Interviewer: What is the target?

Designer: A HigA-family addiction module antidote protein from Gammaproteobacteria.

Interviewer: And the site?

Designer: A helical surface with adjoining loops, including the N-terminal stretch. The structures and binding outcomes here all come from computation, not measurement.

Interviewer: The target sequence is: MMIHEPLHPGVILKDVLIDGTGLSISEAADRLGITRTTLSRLLNQHAGISPEMALRLSRFLNTSIDMWINLQSQYDIWNVKQNATNINIIPLERNVV

The starting design, a 77-residue minibinder, is: QPPDASIEIQYRIWKSIKKKYKEVKKELKKADKDDDEKEKKRLKQYLQVLKQALKEMEEYRDKNPEEFEKIEKALEQ

Here is the predicted structure of the unmutated complex.
């Protein structure tokens, strides 16, 4: 059984910010008000979209903040579950501990 | 004439999310066949997220139907 990997928002952003506009990474970063390094990490899926980044993207691309937050959250949930084999938490019970 | 860049951006977002939506629907069918309740619940929640995003992009399409059609033809070639 396979769990389907959610779309990382960086995949969409690389297509729309660079391929779709023709902007360089430096030009796109300048317009978003961030460093080139910060944008590059996002586009290469080495960083996720923070709430502040979601605001910057929503204003630049004319989308809702919620769209980016929700896409990122689904990726984060999947990712943590793939890496959580050593996280063992006993559920809270009424008569616990 | 190249398409309007703003509308092309919205089209590209819509296409990416729509493609993922179709893929996730296929995975939901597999999870349903396997009677995997955890995976079914997860995929249904993800589909709701994708569906909401598609609704935003389709509002753009509905306001710009001729431009979306031009972009679609240009990109499909």
């Amino acid at each position: 059984m396979m769990i389907h990997e959610p779309l990382h928002p960086g995949v969409i952003l690389k297509d729309v910010l660079i391929d779709g506009t023709g902007l360089s990474i430096s030009e796109a970063a300048d317009r978003l008000g961030i460093t080139r390094t910060t944008l590059s990490r996002l586009l290469n899926q080495h960083a996720g979209i923070s709430p502040e980044m979601a605001l910057r993207l929503s204003r630049f691309l004319n989308t809702s903040i919620d769209m980016w937050i929700n896409l990122q959250s689904q990726y984060d949930i999947w990712n943590v579950k793939q890496n959580a084999t050593n996280i063992n938490i006993i559920p809270l019970e009424r008569n616990v501990v | 004439q190249p398409p309007d860049a703003s509308i092309e951006i919205q089209y590209r977002i819509w296409k990416s999310i729509k493609k993922k939506y179709k893929e996730v629907k296929k995975e939901l069918k597999k999870a349903d066949k396997d009677d995997d309740e955890k995976e079914k619940k997860r995929l249904k929640q993800y589909l709701q997220v994708l569906k909401q995003a598609l609704k935003e992009m389709e509002e753009y399409r509905d306001k710009n139907p001729e431009e979306f059609e031009k972009i679609e033809k240009a990109l499909e070639q």

With that as the current lead, should E27A go into affinity maturation?

Designer: It's optional; predicted binding seems unaffected. Glu27, on the binder's first helix, rests against target His4, and alanine still does. That contact apparently needs no charge. The lead stays.

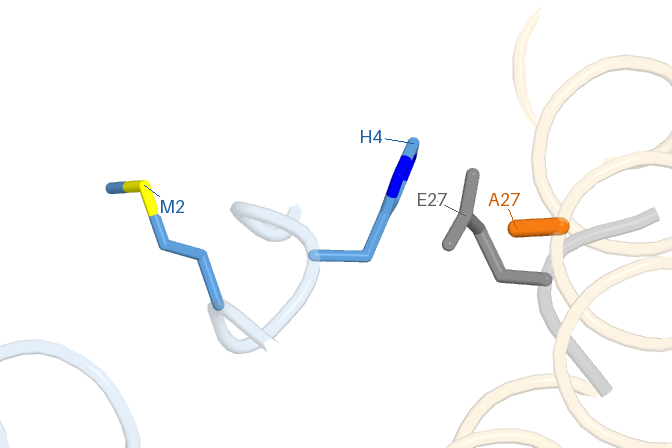
E27A near target Met2 and His4, with the old side chain gray, the new one orange and target residues blue. Throughout, dashed lines are the polar contacts of just the one model drawn; the discussion ignores those that don't recur across predictions.

Interviewer: Does Q45N hurt binding?

Designer: No, modelled binding is essentially unchanged. Neither glutamine nor the shorter asparagine at this second-helix position makes a lasting target contact, so Gln45 remains.

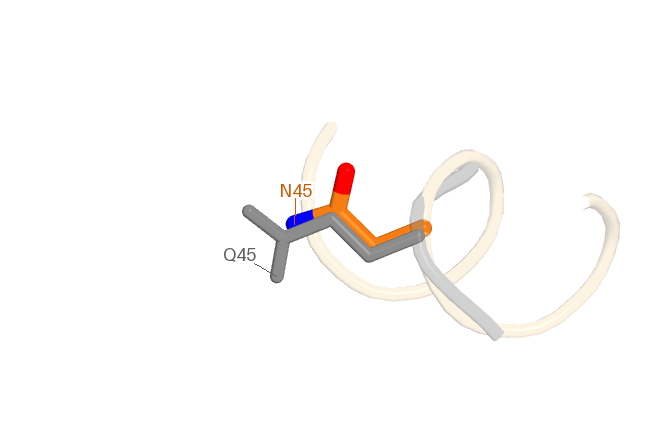
Q45N, with no target residue near enough to draw.

Interviewer: Is R12E worth synthesizing for tighter binding?

Designer: Probably not; the prediction is about level. Arg12, on the first helix, forms a salt bridge with target Asp15 and lies against Gly20. Glutamate cannot pair with that acid and only grazes target Thr21. The binder adopts a different pose, so the tie doesn't show that the bridge is dispensable in the original one. Arg12 stays.

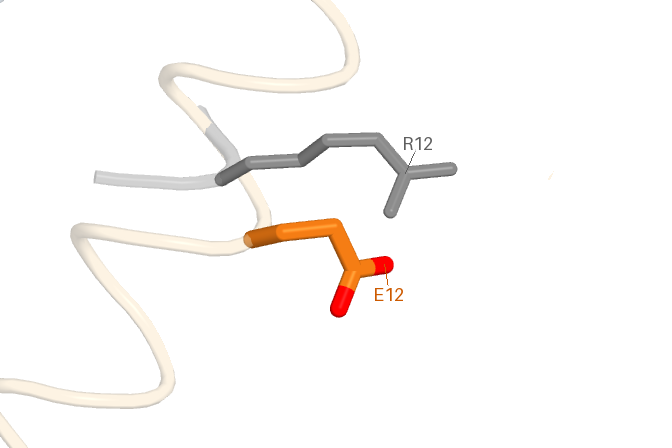
R12E, with the old binder laid onto the new pose and no target residue within drawing range.

Interviewer: Is L43F likely to strengthen binding?

Designer: No, it is predicted to weaken it. Leu43, on the second helix, brushes target His4. Phenylalanine has no stable contact, and the pose changes. The ring may fit poorly there, though the contacts alone don't establish why.

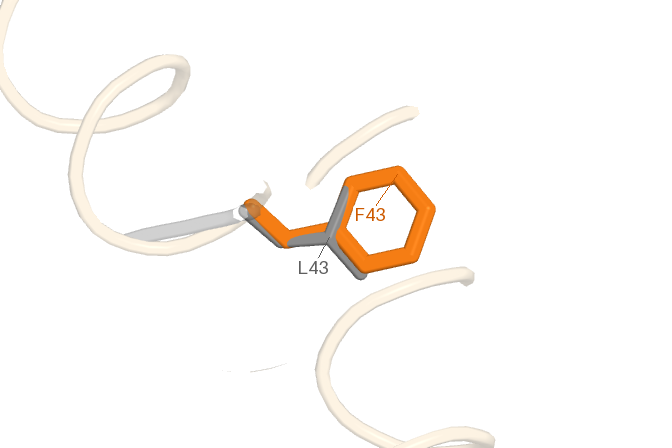
L43F, with the old binder superimposed on the new pose and no target residue close enough to show.

Interviewer: Compared with the current lead, does A53K improve binding?

Designer: No, predicted binding falls sharply. Ala53, on the second helix, sits against target Met67. With lysine, no reliable bound arrangement emerges. I infer that a long, charged side chain doesn't suit this close, nonpolar contact.

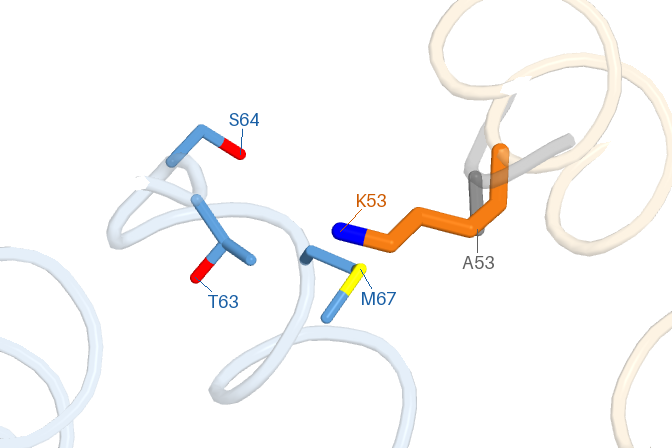
A53K laid onto the earlier design's pose, near target Thr63, Ser64 and Met67.

Interviewer: Would swapping the current lead for K38E improve our hit?

Designer: Yes, it's a predicted improvement, and it becomes the current lead. Neither lysine nor glutamate at this second-helix position holds a target contact, although binder Ile13 now meets target Ile12. Reversing the charge could help electrostatics at a distance, but no direct contact explains the gain.

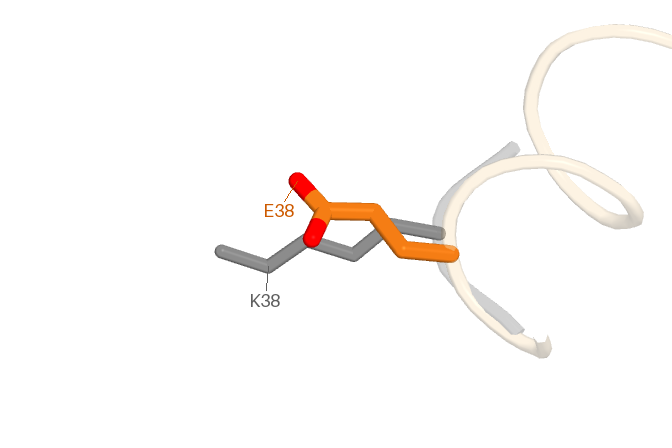
K38E, with no target residue close enough to draw.

Interviewer: Should I9Y go into affinity maturation?

Designer: No, it seems to undermine modelled binding severely. Ile9, on the first helix, nestles against target Val16 and Leu61, whereas tyrosine lies against Thr21. The pose shifts: binder Arg12 loses its bridge to target Asp15, and binder Ile13 leaves target Ile12 for Val16, Gly20 and Thr21. The ring is probably too bulky for the original spot.

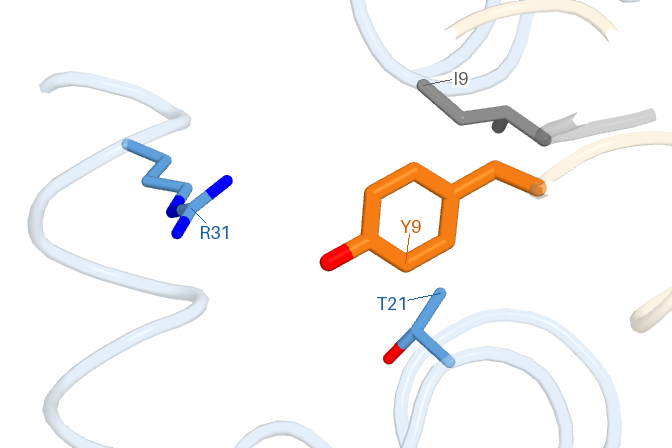
I9Y near target Thr21 and Arg31, with the old binder laid onto the new pose.

Interviewer: Does Q10H hurt binding?

Designer: No, it is predicted to help. Gln10, on the first helix, hydrogen-bonds to the backbone of target Leu61 and Asn62. Histidine preserves that bonding and also packs against Asn62, so its flat ring plausibly adds a closer fit. The current lead now carries K38E+Q10H.

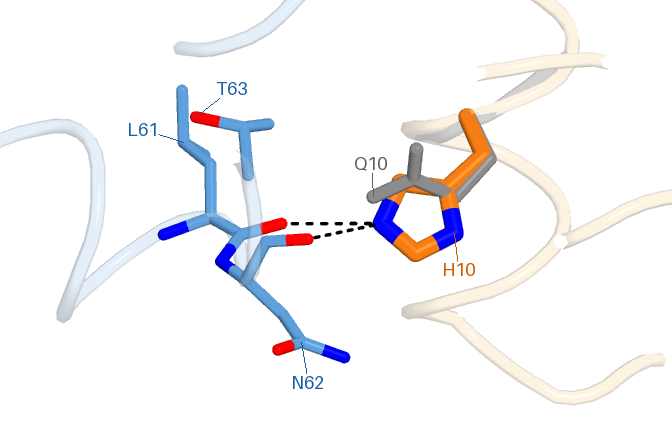
Q10H beside target Leu61, Asn62 and Thr63.

Interviewer: Is E8P+E23D+A53F worth synthesizing for tighter binding?

Designer: No, it is expected to bind far worse. On the first helix, Glu8 and Glu23 skim target Gly20 and His4 respectively, and their replacements lose those contacts. Where Ala53 meets only target Met67, phenylalanine also reaches Val16, Thr63 and Trp68, but in a different pose. Proline may disrupt the helix, or the ring may force the binder aside; this design can't separate the causes.

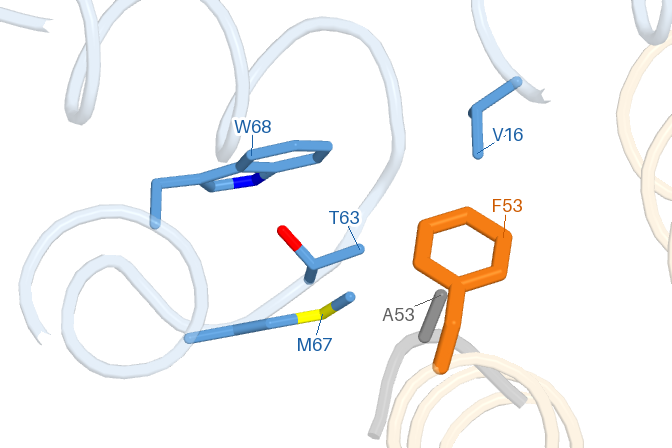
A53F with target Val16, Thr63, Met67 and Trp68, the old binder laid onto the new pose.

Interviewer: Is R12Y+E23Q+E39I likely to strengthen binding?

Designer: No, the prediction is much weaker. Tyr12 keeps arginine's packing against target Asp19 and Gly20 but loses the Asp15 salt bridge. Gln23 sits more fully against target His4. On the second helix, Glu39 packs against target Ile3 and hydrogen-bonds to the His4 backbone, while isoleucine merely grazes Met1 and Ile3. Binder Arg42 loses its bond to that backbone too. Despite some new contacts elsewhere, these polar losses may add up, though no single edit can be blamed.

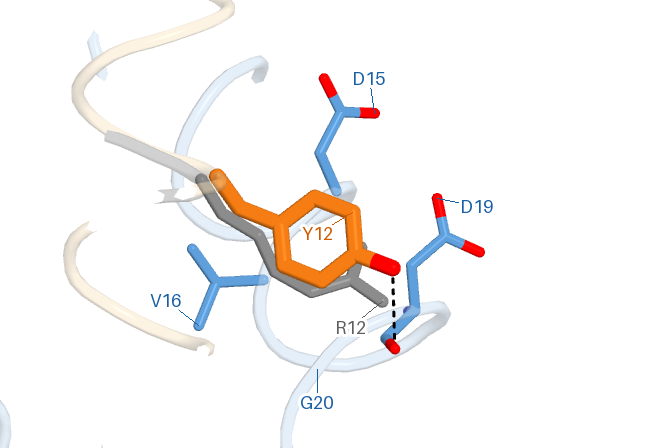
R12Y near target Asp15, Val16, Asp19 and Gly20.

Interviewer: Against the current lead, does K20E+E27D+Y60T improve binding?

Designer: Yes, computed binding improves, and all three edits are carried forward. On the first helix, Glu20 keeps lysine's hydrogen bond to target His4 and its packing against Leu7, but bonds to the backbone of Leu7 instead of Glu5. Asp27 adds a hydrogen bond to target His4. On the second helix, Thr60 gives up tyrosine's contacts with target Asn62.

Elsewhere, binder Ile17 gains contact with target Ile12 and Leu71, and binder Glu38 forms a salt bridge with target Lys81. Acidic side chains can accept hydrogen bonds from histidine and backbone amides, which may suit this loop, but the credit belongs to the set.

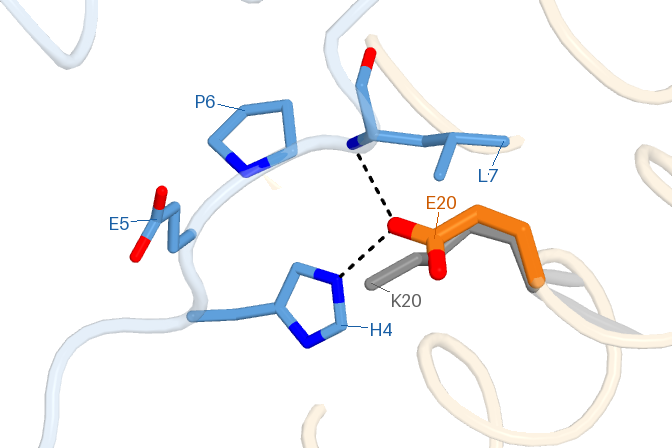
K20E beside target His4, Glu5, Pro6 and Leu7.

Interviewer: Would swapping the current lead for K30A improve our hit?

Designer: No, it's a lateral change in the predictions. Neither residue at this first-helix position engages the target steadily. Binder Ile9 gains target Gly20 while binder Arg12 loses target Val16, with no apparent net effect. Lys30 stays.

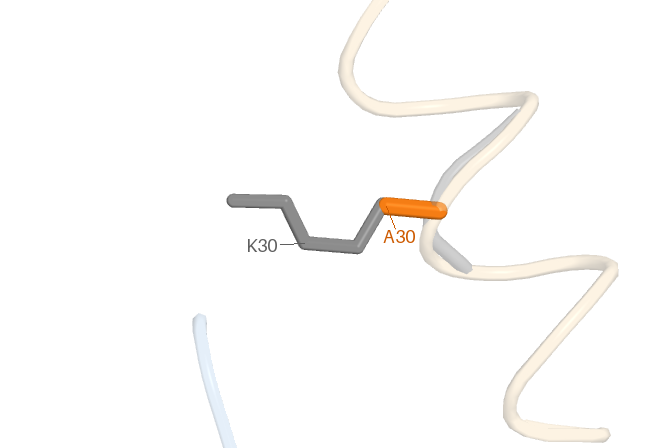
K30A, with no target residue within drawing range.

Interviewer: Should E23A go into affinity maturation?

Designer: It's optional; modelled binding seems unaffected. Glutamate and alanine both just brush target His4, suggesting that this side chain contributes little. The current lead stands.

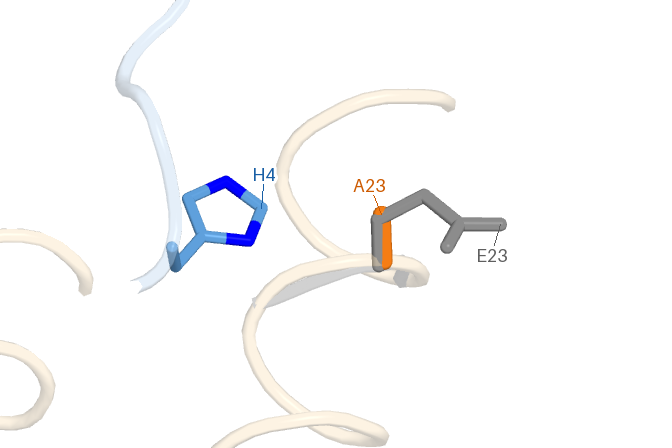
E23A near target His4.

Interviewer: Does Q1S+I9D+E23A hurt binding?

Designer: No, predicted binding is essentially the same, so the lead holds. The binder's first residue stays clear of the target, and position 23 still skims target His4. Asp9 lies against target Val16 and Leu61, as isoleucine does. A charge is an odd partner for those nonpolar residues, but with tyrosine faring so badly, size may matter more here than hydrophobicity. Other contacts trade off: binder Ile17 loses target Leu71, for example, while binder Asp27 and Lys30 gain target Ile3.

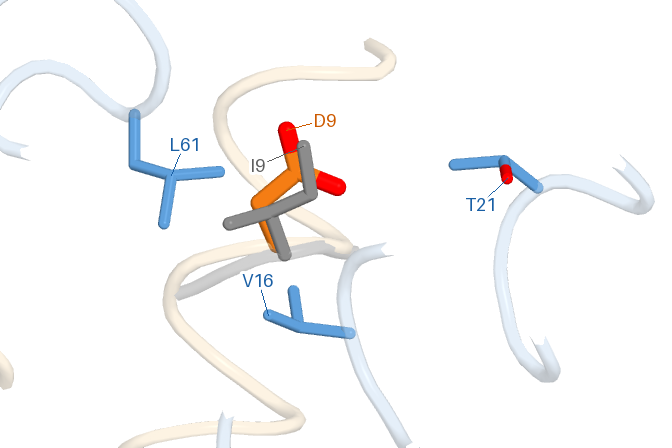
I9D near target Val16, Thr21 and Leu61.

Interviewer: Is A5Q+I9D+R42F worth synthesizing for tighter binding?

Designer: Probably not; computed binding looks unchanged. Gln5, on the first helix, just reaches target Thr21, where alanine has no contact, and Asp9 again keeps isoleucine's partners. On the second helix, Phe42 exchanges arginine's hydrogen bond to the target His4 backbone for packing against Met2, Pro6 and Ile77. The gains and losses seem to balance, and nothing is carried forward.

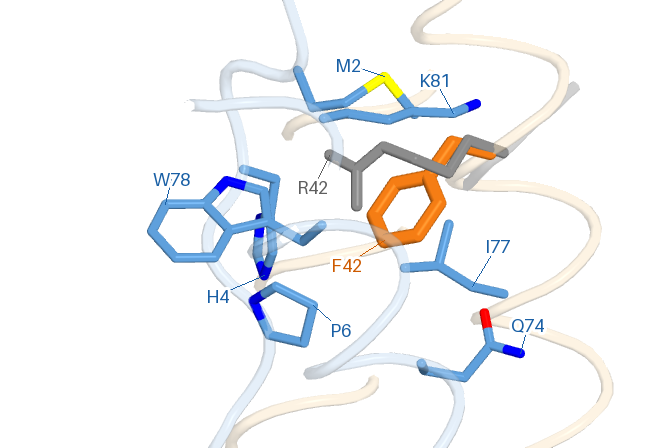
R42F within A5Q+I9D+R42F, near target Met2, His4, Pro6 and Ile77.

Interviewer: Is R42F alone likely to strengthen binding?

Designer: No, it is predicted to be neutral. The ring meets target Met2, Pro6, Ile77 and Trp78, a natural setting for an aromatic group. However, arginine's backbone bond goes, as does binder Asp27's packing against target His4. The new nonpolar contact may only make up for what is lost, so Arg42 stays.

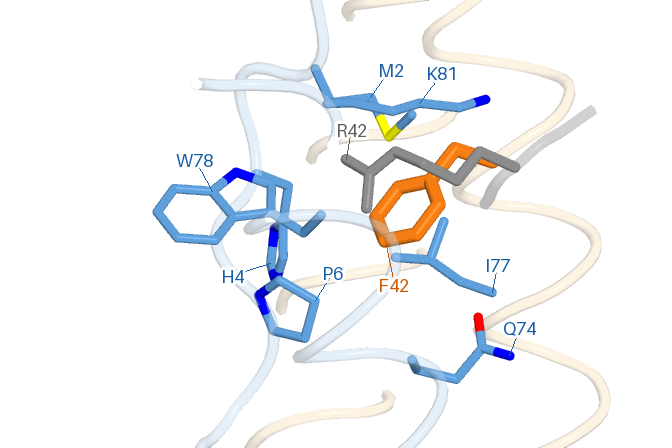
R42F alone, near target Met2, Pro6, Ile77 and Trp78.

Interviewer: Compared with the current lead, does I9D+R42F+A53G improve binding?

Designer: No, predicted binding is on a par. Asp9 retains target Val16 and Leu61, and Phe42 again trades the backbone bond for Met2, Pro6 and Ile77. Gly53 has only a faint contact with target Met67, where alanine packs against it. Binder Ile17 loses target Ile12 and Leu71, while binder Ile13 and Ser16 pick up Ile12. In this combination at least, shrinking position 53 is tolerated.

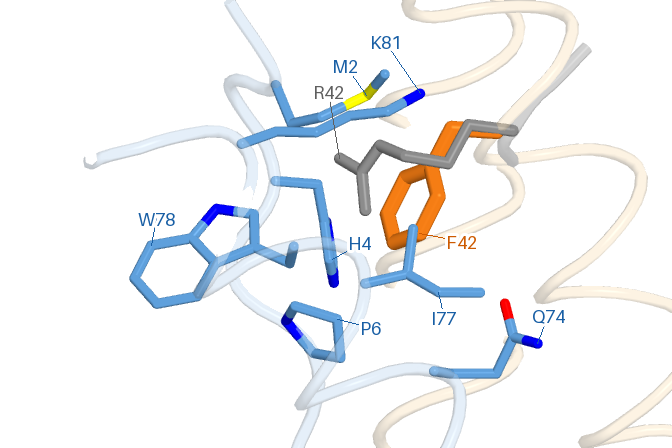
R42F within I9D+R42F+A53G, near target Met2, Pro6 and Ile77.

Interviewer: Which design is best overall?

Designer: The one carrying Q10H+K20E+E27D+K38E+Y60T. It is predicted to bind far better than the starting design, with a confidently modelled interface.

Its sequence is: QPPDASIEIHYRIWKSIKKEYKEVKKDLKKADKDDDEEEKKRLKQYLQVLKQALKEMEETRDKNPEEFEKIEKALEQ

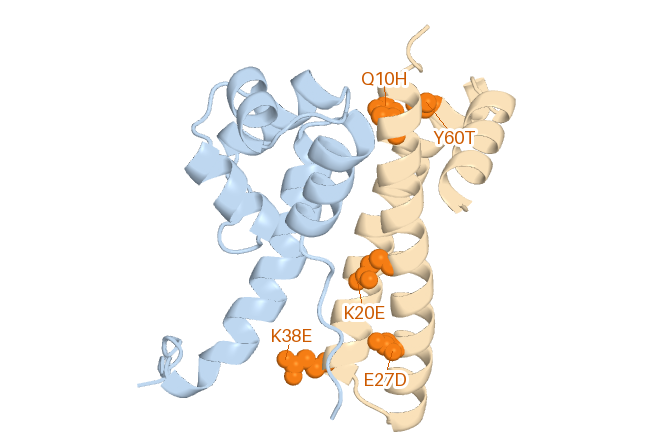
The final complex, with the target pale blue, the binder pale orange and side chains that differ from the start as orange spheres.

Interviewer: So what does this target want from a binder?

Designer: The predictions favor a nonpolar center with polar anchors around it. Binder Ile13 and Ile17 cover target Met67, Trp68, Ile12 and Leu71, while binder Val49 meets Asn70, Leu71 and Gln74. Position 9 suits a compact side chain against target Val16 and Leu61, and position 53 a very small one against Met67.

At the target's N-terminal loop, they favor hydrogen-bonding partners: binder Glu20 and Asp27 for the His4 side chain, Glu39 and Arg42 for its backbone, and Tyr46 for the Leu7 backbone. Elsewhere, binder His10 fits against target Asn62, Glu56 bonds to target Ser64, and Arg12 and Glu38 pair with target Asp15 and Lys81. Several of these positions are never varied, so their roles rest on modelled contacts alone.

The predictions argue against tyrosine at 9, phenylalanine at 43 and lysine or probably other bulky residues at 53. They also warn against proline in the first helix and against removing the polar groups at 12 and 39 together, though that evidence comes from combined edits. Extra packing, as with Phe42, need not improve predicted binding when it replaces a hydrogen bond.